Designing a minibinder against an Imm63 family immunity protein

The target is an Imm63 family immunity protein from the Chryseobacterium group, or possibly one domain of it. Its binding site is largely helical, bordered by strands and loops, and mixes hydrophobic with charged side chains.

Target sequence: MEKLNINDIQNIVENLIKKLPNKVDLSSFVTFGNQEDLAKPNIEIDGLQNLHFIIVERGNELERKITKNLDDLLYWIFDIITFRQALDYELQNRNENFDSRRIFFRKQEELLSLISIDWKEKKENEHKDILKHHPFRDKIQYKF

The starting binder, with 64 residues in three helices: MDLKEKLKKLIKYYEENKDISKEFSPKFEKKYKEFKSGSLSDSTLKELINVFQRYFYKIFAKPD

Co-folded model of the target and the binder:
């Protein structure tokens, strides 16, 4: 197998973006080798072919996730992209009687399913874990 | 939807979900007070919207 370079990863991401219904300005979500400071993820490949997902805020490295699995890295990237799109969707389609996360979680899972059913399932499980600790809080149940 | 209406909805969304990760509330409250204090330019409204959206990503991507 030939070695991946950073341009290969960017090209793969750009092709996968075409599966999403809305246009994506990729440079607003992630950089490929050019670290920015405002918690925008940056992708790097080290000399051992490890893939790095790096978050820096105000000069401080907040997170560095490392994997040899391209699918992991792509999931982390599309998690951010679909999060933003799902949030925008919920704001435009809000039902004031229900916890806003009902629409938001379902929409993000739907968007990920357009790319990968495995990513949809992974996100569903992550959302279920959140809900175990922070169950939905619909206003109908607490409206007096 | 105009920028002010979008920001009002994000503020309500923040208030509904801020207890999931309390570590980010003080920085957001400062930006919220700036919104309430008067007329803001479109560029300032867009900045506040982006701040809210990044805050929500931290809540749901990395809960406490």

All structures and binding effects here are computed estimates that experiments would have to confirm. Each variant is compared with the parent sequence, the best design so far. Substitutions are always in the binder, and the partners they contact belong to the target.

(1) Lys6 to Arg alters a helix 1 residue that forms a salt bridge with target Asp88 and rests on Leu91. With Arg6, the binder is predicted to grip the target worse. The complex cannot be modelled reliably, so why this charge-preserving change hurts is unclear.

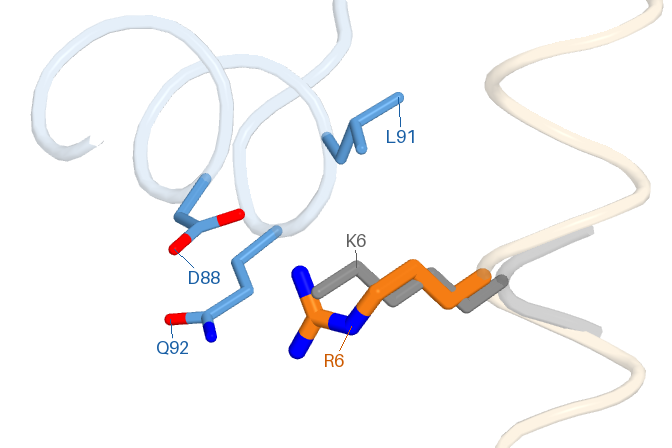
Lys6 to Arg overlaid on the parent pose, with the old side chain gray, the new one orange and target Asp88, Leu91 and Gln92 blue. Only one of the repeated predictions is pictured each time, with dashes for its possible hydrogen bonds; a bond that most other predictions lack is treated as absent in the text.

(2) Tyr57 to Ala shortens a helix 3 residue lying against target Ile80 and Phe83. What this does is reduce predicted binding. No dependable pose emerges, but a methyl group probably cannot cover the hydrophobic surface that the ring did.

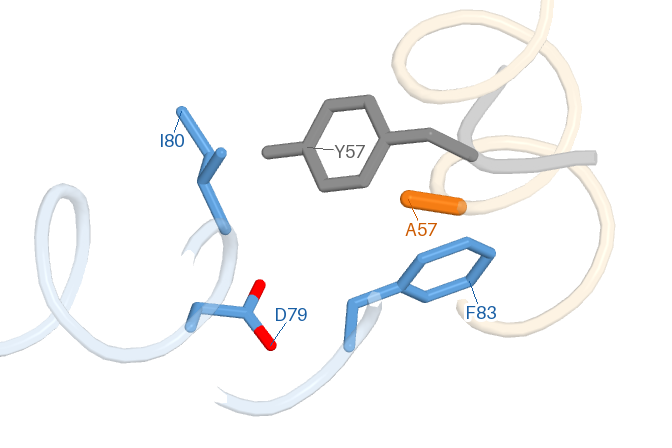
Tyr57 to Ala near target Asp79, Ile80 and Phe83.

(3) Phe60 to Gly removes a helix 3 ring nestled among target Phe83, Arg101, Phe104 and Phe105. The computed affinity comes out behind the parent's, and the binder's placement is uncertain. Glycine presumably leaves this aromatic pocket empty and may also loosen the helix.

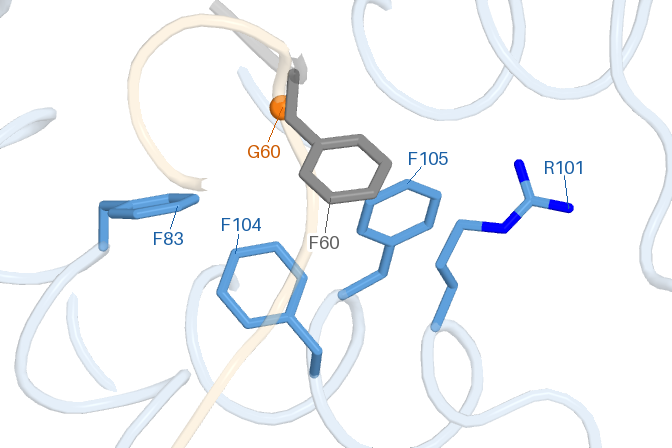
Phe60 to Gly overlaid on the parent pose, with target Phe83, Arg101, Phe104 and Phe105.

(4) Ile20 to Val and Tyr57 to Arg change a helix 1 contact with target His134 and the ring on Ile80 and Phe83. In this variant, the modelled bond with the target is far weaker than in the parent sequence. There is no trustworthy pose. Losing the ring is a plausible cause, though valine may contribute.

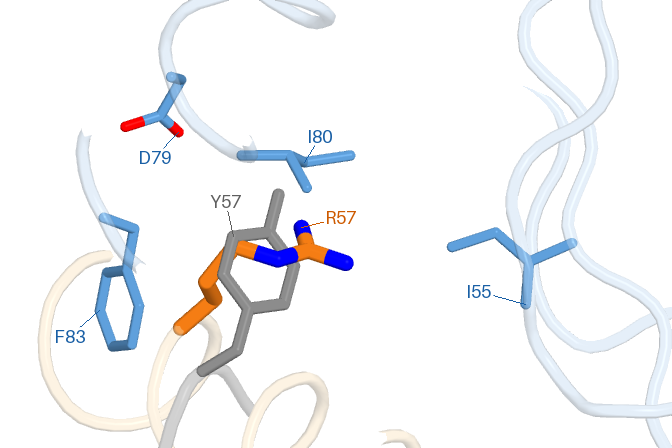
Tyr57 to Arg near target Ile55, Asp79, Ile80 and Phe83.

(5) Tyr13 to Glu replaces a helix 1 ring touching target Leu87 and Ser100. With Glu13, the binder is expected to grip far worse. Its position is unresolved, but a short acidic side chain may cover Leu87 poorly and be repelled by nearby target Glu90.

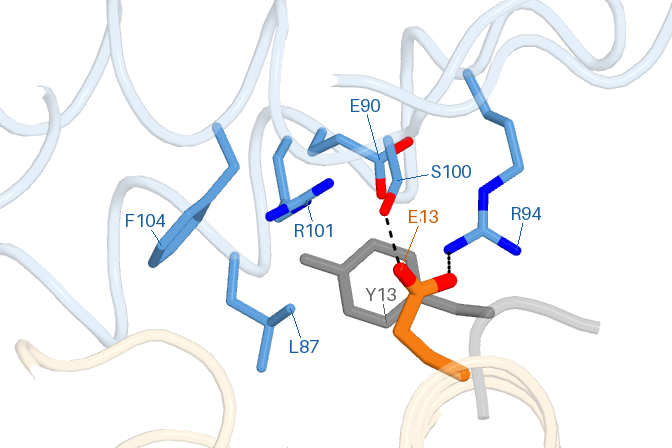
Tyr13 to Glu near target Leu87, Glu90, Arg94 and Ser100.

(6) Lys12 to Glu, Tyr13 to Phe and Ile20 to Ala all fall in helix 1. Lys12 pairs with target Glu96, Tyr13 touches Leu87 and Ser100, and Ile20 meets His134. Together they leave predicted binding about as it was, and the parent stays. Glu12 pairs with target Arg94 but sits near Glu96, Phe13 adds contact with Arg101 and Phe104, and Ala20 still reaches His134. The binder's polar links to target Arg137 disappear, so gains and losses may cancel.

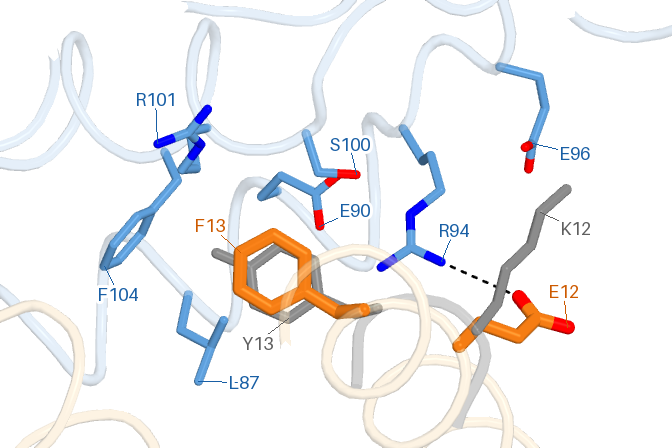
Tyr13 to Phe and Lys12 to Glu near target Leu87, Arg94, Glu96 and Phe104.

(7) Glu16 to Pro changes a helix 1 residue that pairs with target Lys139 and hydrogen-bonds through its backbone to Arg137. The estimated affinity falls far behind the parent's, with no reliable pose. Proline lacks both the charge and an amide hydrogen, and probably distorts the helix.

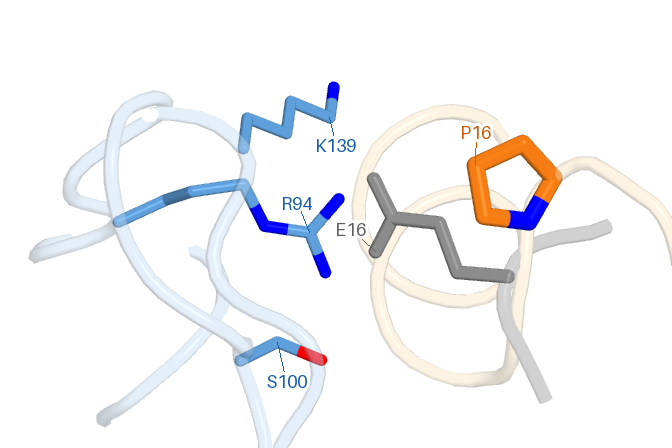
Glu16 to Pro overlaid on the parent pose, with target Arg94, Ser100 and Lys139.

(8) Lys6 to Arg, Tyr13 to Arg and Arg54 to Trp come together. Lys6 contacts target Asp88 and Leu91, Tyr13 contacts Leu87 and Ser100, and Arg54, in helix 3, has no lasting partner. The predicted bond is stronger, and this variant becomes the parent sequence.

Arg6 keeps the Asp88 bridge. Arg13 pairs with target Glu90 and lies along Leu91 and Arg94, despite the latter's like charge. Trp54 spreads over target Ala39, Ile55, Leu62 and Glu63, while binder Lys58 takes over the Glu63 salt bridge from Lys62. Since Arg6 alone was unfavorable, the gain likely involves Arg13, Trp54 or both.

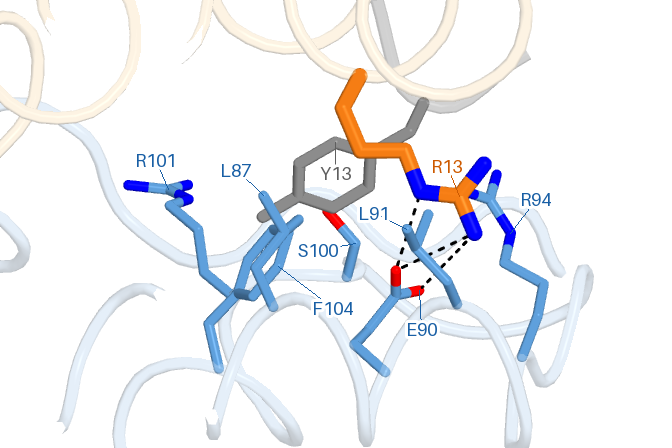
Tyr13 to Arg near target Leu87, Glu90, Leu91 and Arg94.

(9) Tyr57 to Lys replaces a residue that now hydrogen-bonds to target Asp79 as well as covering Ile80 and Phe83. With Lys57, the modelled grip is far worse, and no convincing pose is found. A flexible, charged chain is probably a poor substitute for a flat ring here.

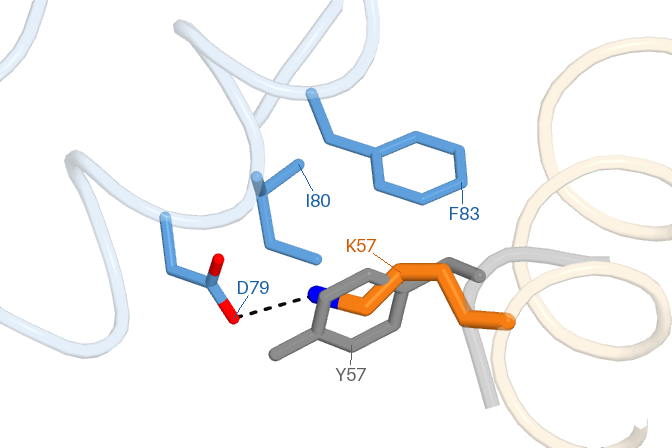
Tyr57 to Lys near target Asp79, Ile80 and Phe83.

(10) Leu10 to Phe, Asp19 to Ala and Glu47 to Ser alter, respectively, packing on target Leu87, a salt bridge with Arg137 and a helix 3 contact with Leu38. What the trio does is sharply reduce expected binding. Crowding at Leu87 or the loss of either acid could be responsible, but the pose is too uncertain to say.

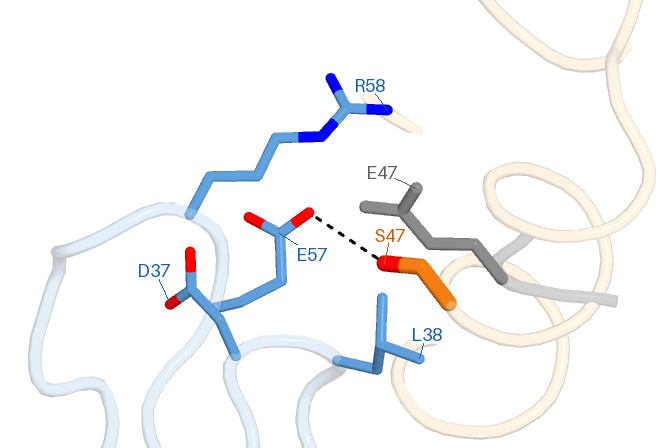
Glu47 to Ser near target Asp37, Leu38, Glu57 and Arg58.

(11) Val51 to Phe and Tyr57 to Lys both lie in helix 3, where Val51 touches target Leu38 and Glu57, and Tyr57 meets Asp79, Ile80 and Phe83. The computed affinity comes out far behind the parent's. Phe51 only grazes Ala39 and Glu57. Lys57 pairs with Asp79 and retains both hydrophobic partners, but several helix 1 contacts vanish. Lys57 was very costly alone, so Phe51 need not be the cause.

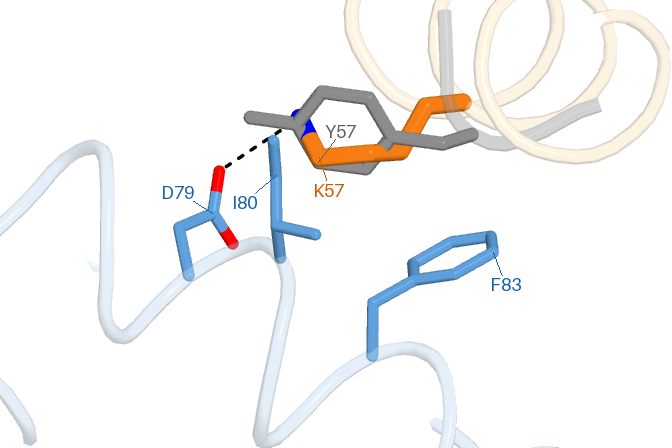
Tyr57 to Lys, shown with target Asp79, Ile80 and Phe83.

(12) Lys58 to Gln neutralizes the helix 3 partner of target Glu63. In this variant, the predicted bond is far weaker than in the parent sequence. Although the pose is doubtful, the result suggests that this salt bridge matters.

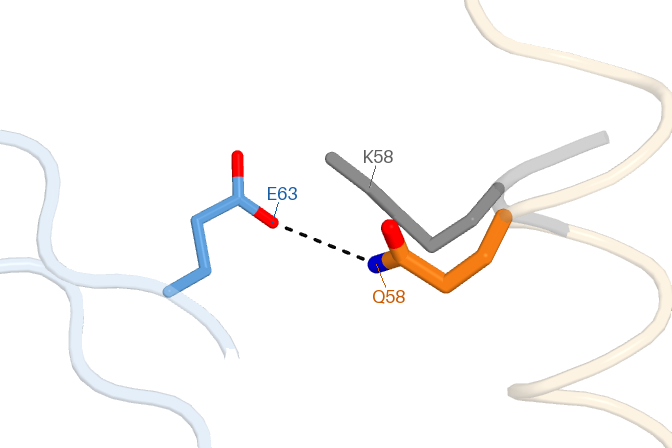
Lys58 to Gln beside target Glu63.

(13) Asn17 to Phe and Gln53 to Glu change a helix 1 contact with target Arg101 and a helix 3 contact with Arg84. With both, the binder is predicted to grip better, and they enter the parent sequence. Phe17 lies against Asp99 and Arg101, while Glu53 forms a salt bridge with Arg84 and touches Leu87. A ring and an acid are each good partners for arginine, so either or both may help.

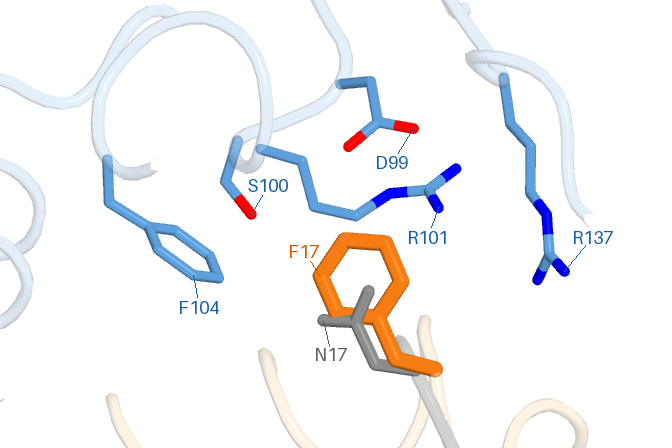
Asn17 to Phe near target Asp99, Ser100 and Arg101.

(14) Tyr57 to Lys is made in this new parent, where the tyrosine still contacts target Asp79, Ile80 and Phe83. The substitution reduces modelled binding. Lys57 pairs with Asp79 and touches Phe83 but leaves Ile80, and binder Arg6 and Lys9 lose links to target Leu91. The salt bridge apparently does not repay the ring's loss.

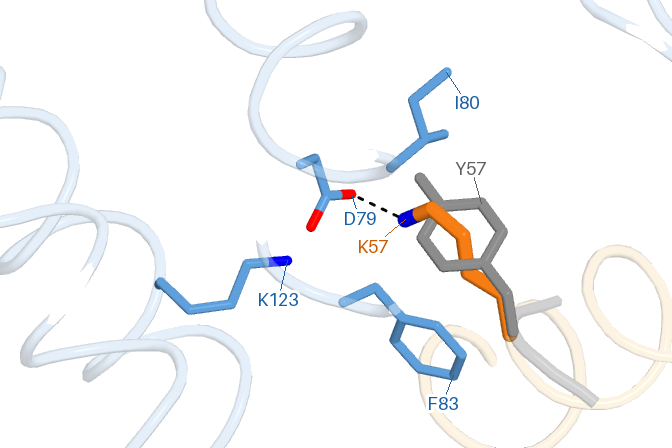
Tyr57 to Lys near target Asp79, Ile80, Phe83 and Lys123.

(15) Met1 to Asn, Ile20 to Val and Tyr55 to Phe affect the binder's first residue, which touches target Leu91, its contact with His134, and a helix 3 ring that only brushes Glu57 and Leu62. The expected affinity ends up far behind the parent's. With no credible pose, the cause stays open. Valine has appeared twice, never alone, and the smaller alanine was tolerated in variant 6.

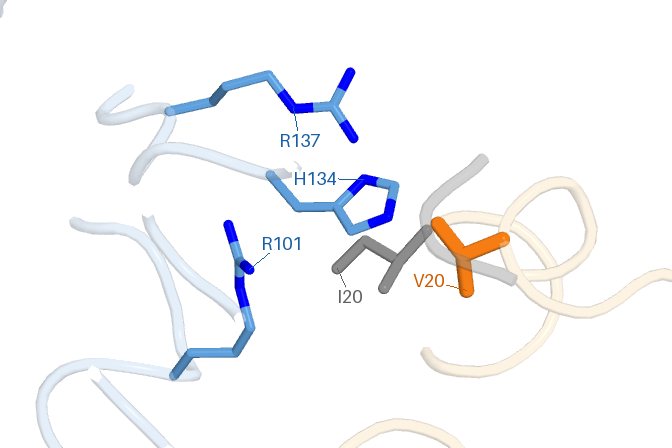
Ile20 to Val near target Arg101, His134 and Arg137.

(16) Ile20 to Phe enlarges the side chain resting on target His134. In this variant, the computed bond is stronger, so Phe20 joins the parent sequence. The ring contacts Arg101 and Arg137 as well as His134, and its broad face probably suits these flat groups. New hydrogen bonds also link binder Glu16 to target Ser100 and the backbone of binder Asp64 to His134.

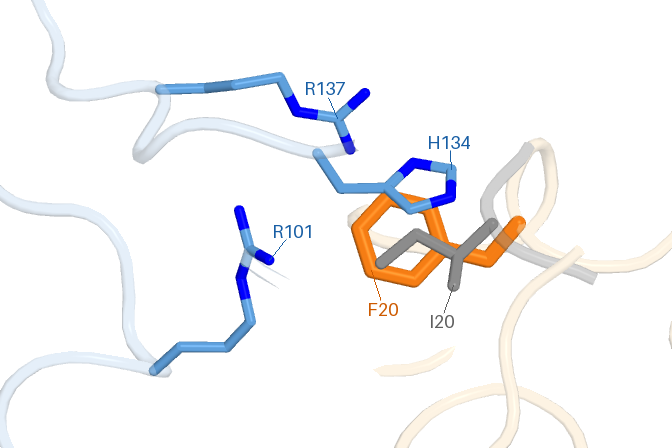
Ile20 to Phe among target Arg101, His134 and Arg137.

(17) Tyr57 to Lys now comes with Phe20 in place, replacing the same contacts with target Asp79, Ile80 and Phe83. With it, the predicted grip is far worse. Lysine again bridges to Asp79 and loses Ile80, while binder Glu53 slips off target Leu87. The ring may help seat the whole helix.

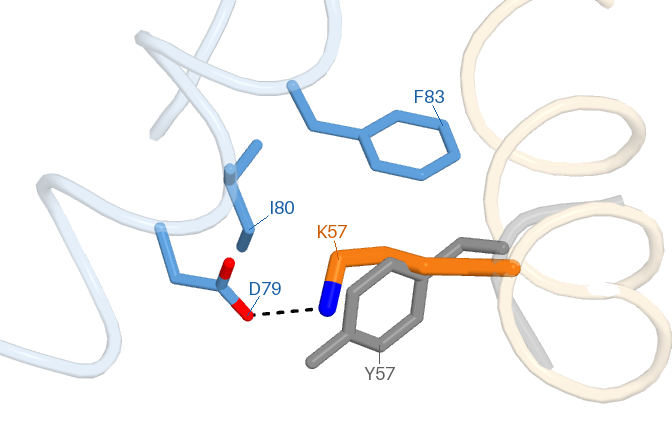
Tyr57 to Lys beside target Asp79, Ile80 and Phe83.

(18) Glu47 to Asp shortens the side chain on target Leu38, and Asp64 to Asn changes the terminal residue, whose backbone bonds to His134. What the pair does is greatly reduce estimated binding. Asp47 still touches Leu38, but Asn64 has no steady partner, and binder Arg6 leaves target Leu91. These modest shifts do not fully explain so large a drop.

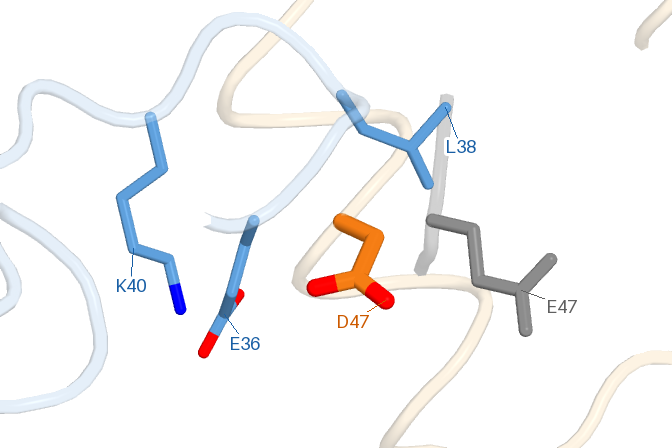
Glu47 to Asp near target Glu36, Leu38 and Lys40.

The best design overall is variant 16, predicted to bind far better than the starting binder, with a confidently modelled interface. It carries Lys6 to Arg, Tyr13 to Arg, Asn17 to Phe, Ile20 to Phe, Gln53 to Glu and Arg54 to Trp.

Final sequence: MDLKERLKKLIKRYEEFKDFSKEFSPKFEKKYKEFKSGSLSDSTLKELINVFEWYFYKIFAKPD

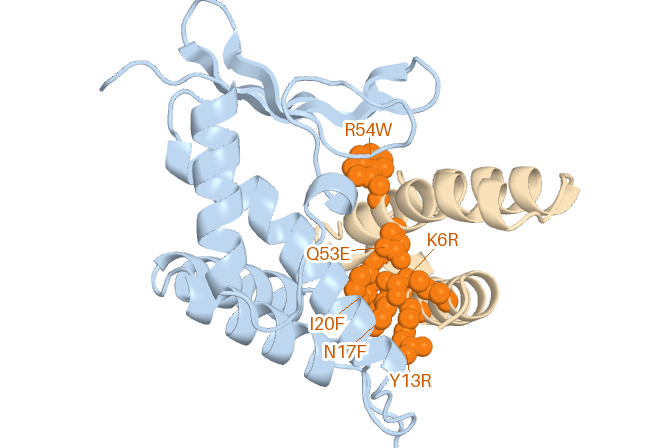
The final complex, with the target pale blue, the binder pale orange and side chains that differ from the start as orange spheres.

The predictions favor aromatic coverage from helices 1 and 3. Single substitutions support Tyr57 on target Asp79, Ile80 and Phe83, Phe60 in the pocket by Phe104 and Phe105, and Phe20 among Arg101, His134 and Arg137. Trp54 over target Ile55 and Leu62 and Phe17 on Arg101 fit this theme, though each arrived with other changes.

Around these rings, the predictions favor complementary charges, most clearly binder Lys58 opposite target Glu63. Arg13 opposite Glu90 and Glu53 opposite Arg84 are supported only in combination. They argue against small or positively charged residues at binder position 57, glycine at 60, glutamate at 13, proline at 16 and neutralizing 58. On this target, even a new salt bridge is not expected to make up for losing the well-seated ring of Tyr57.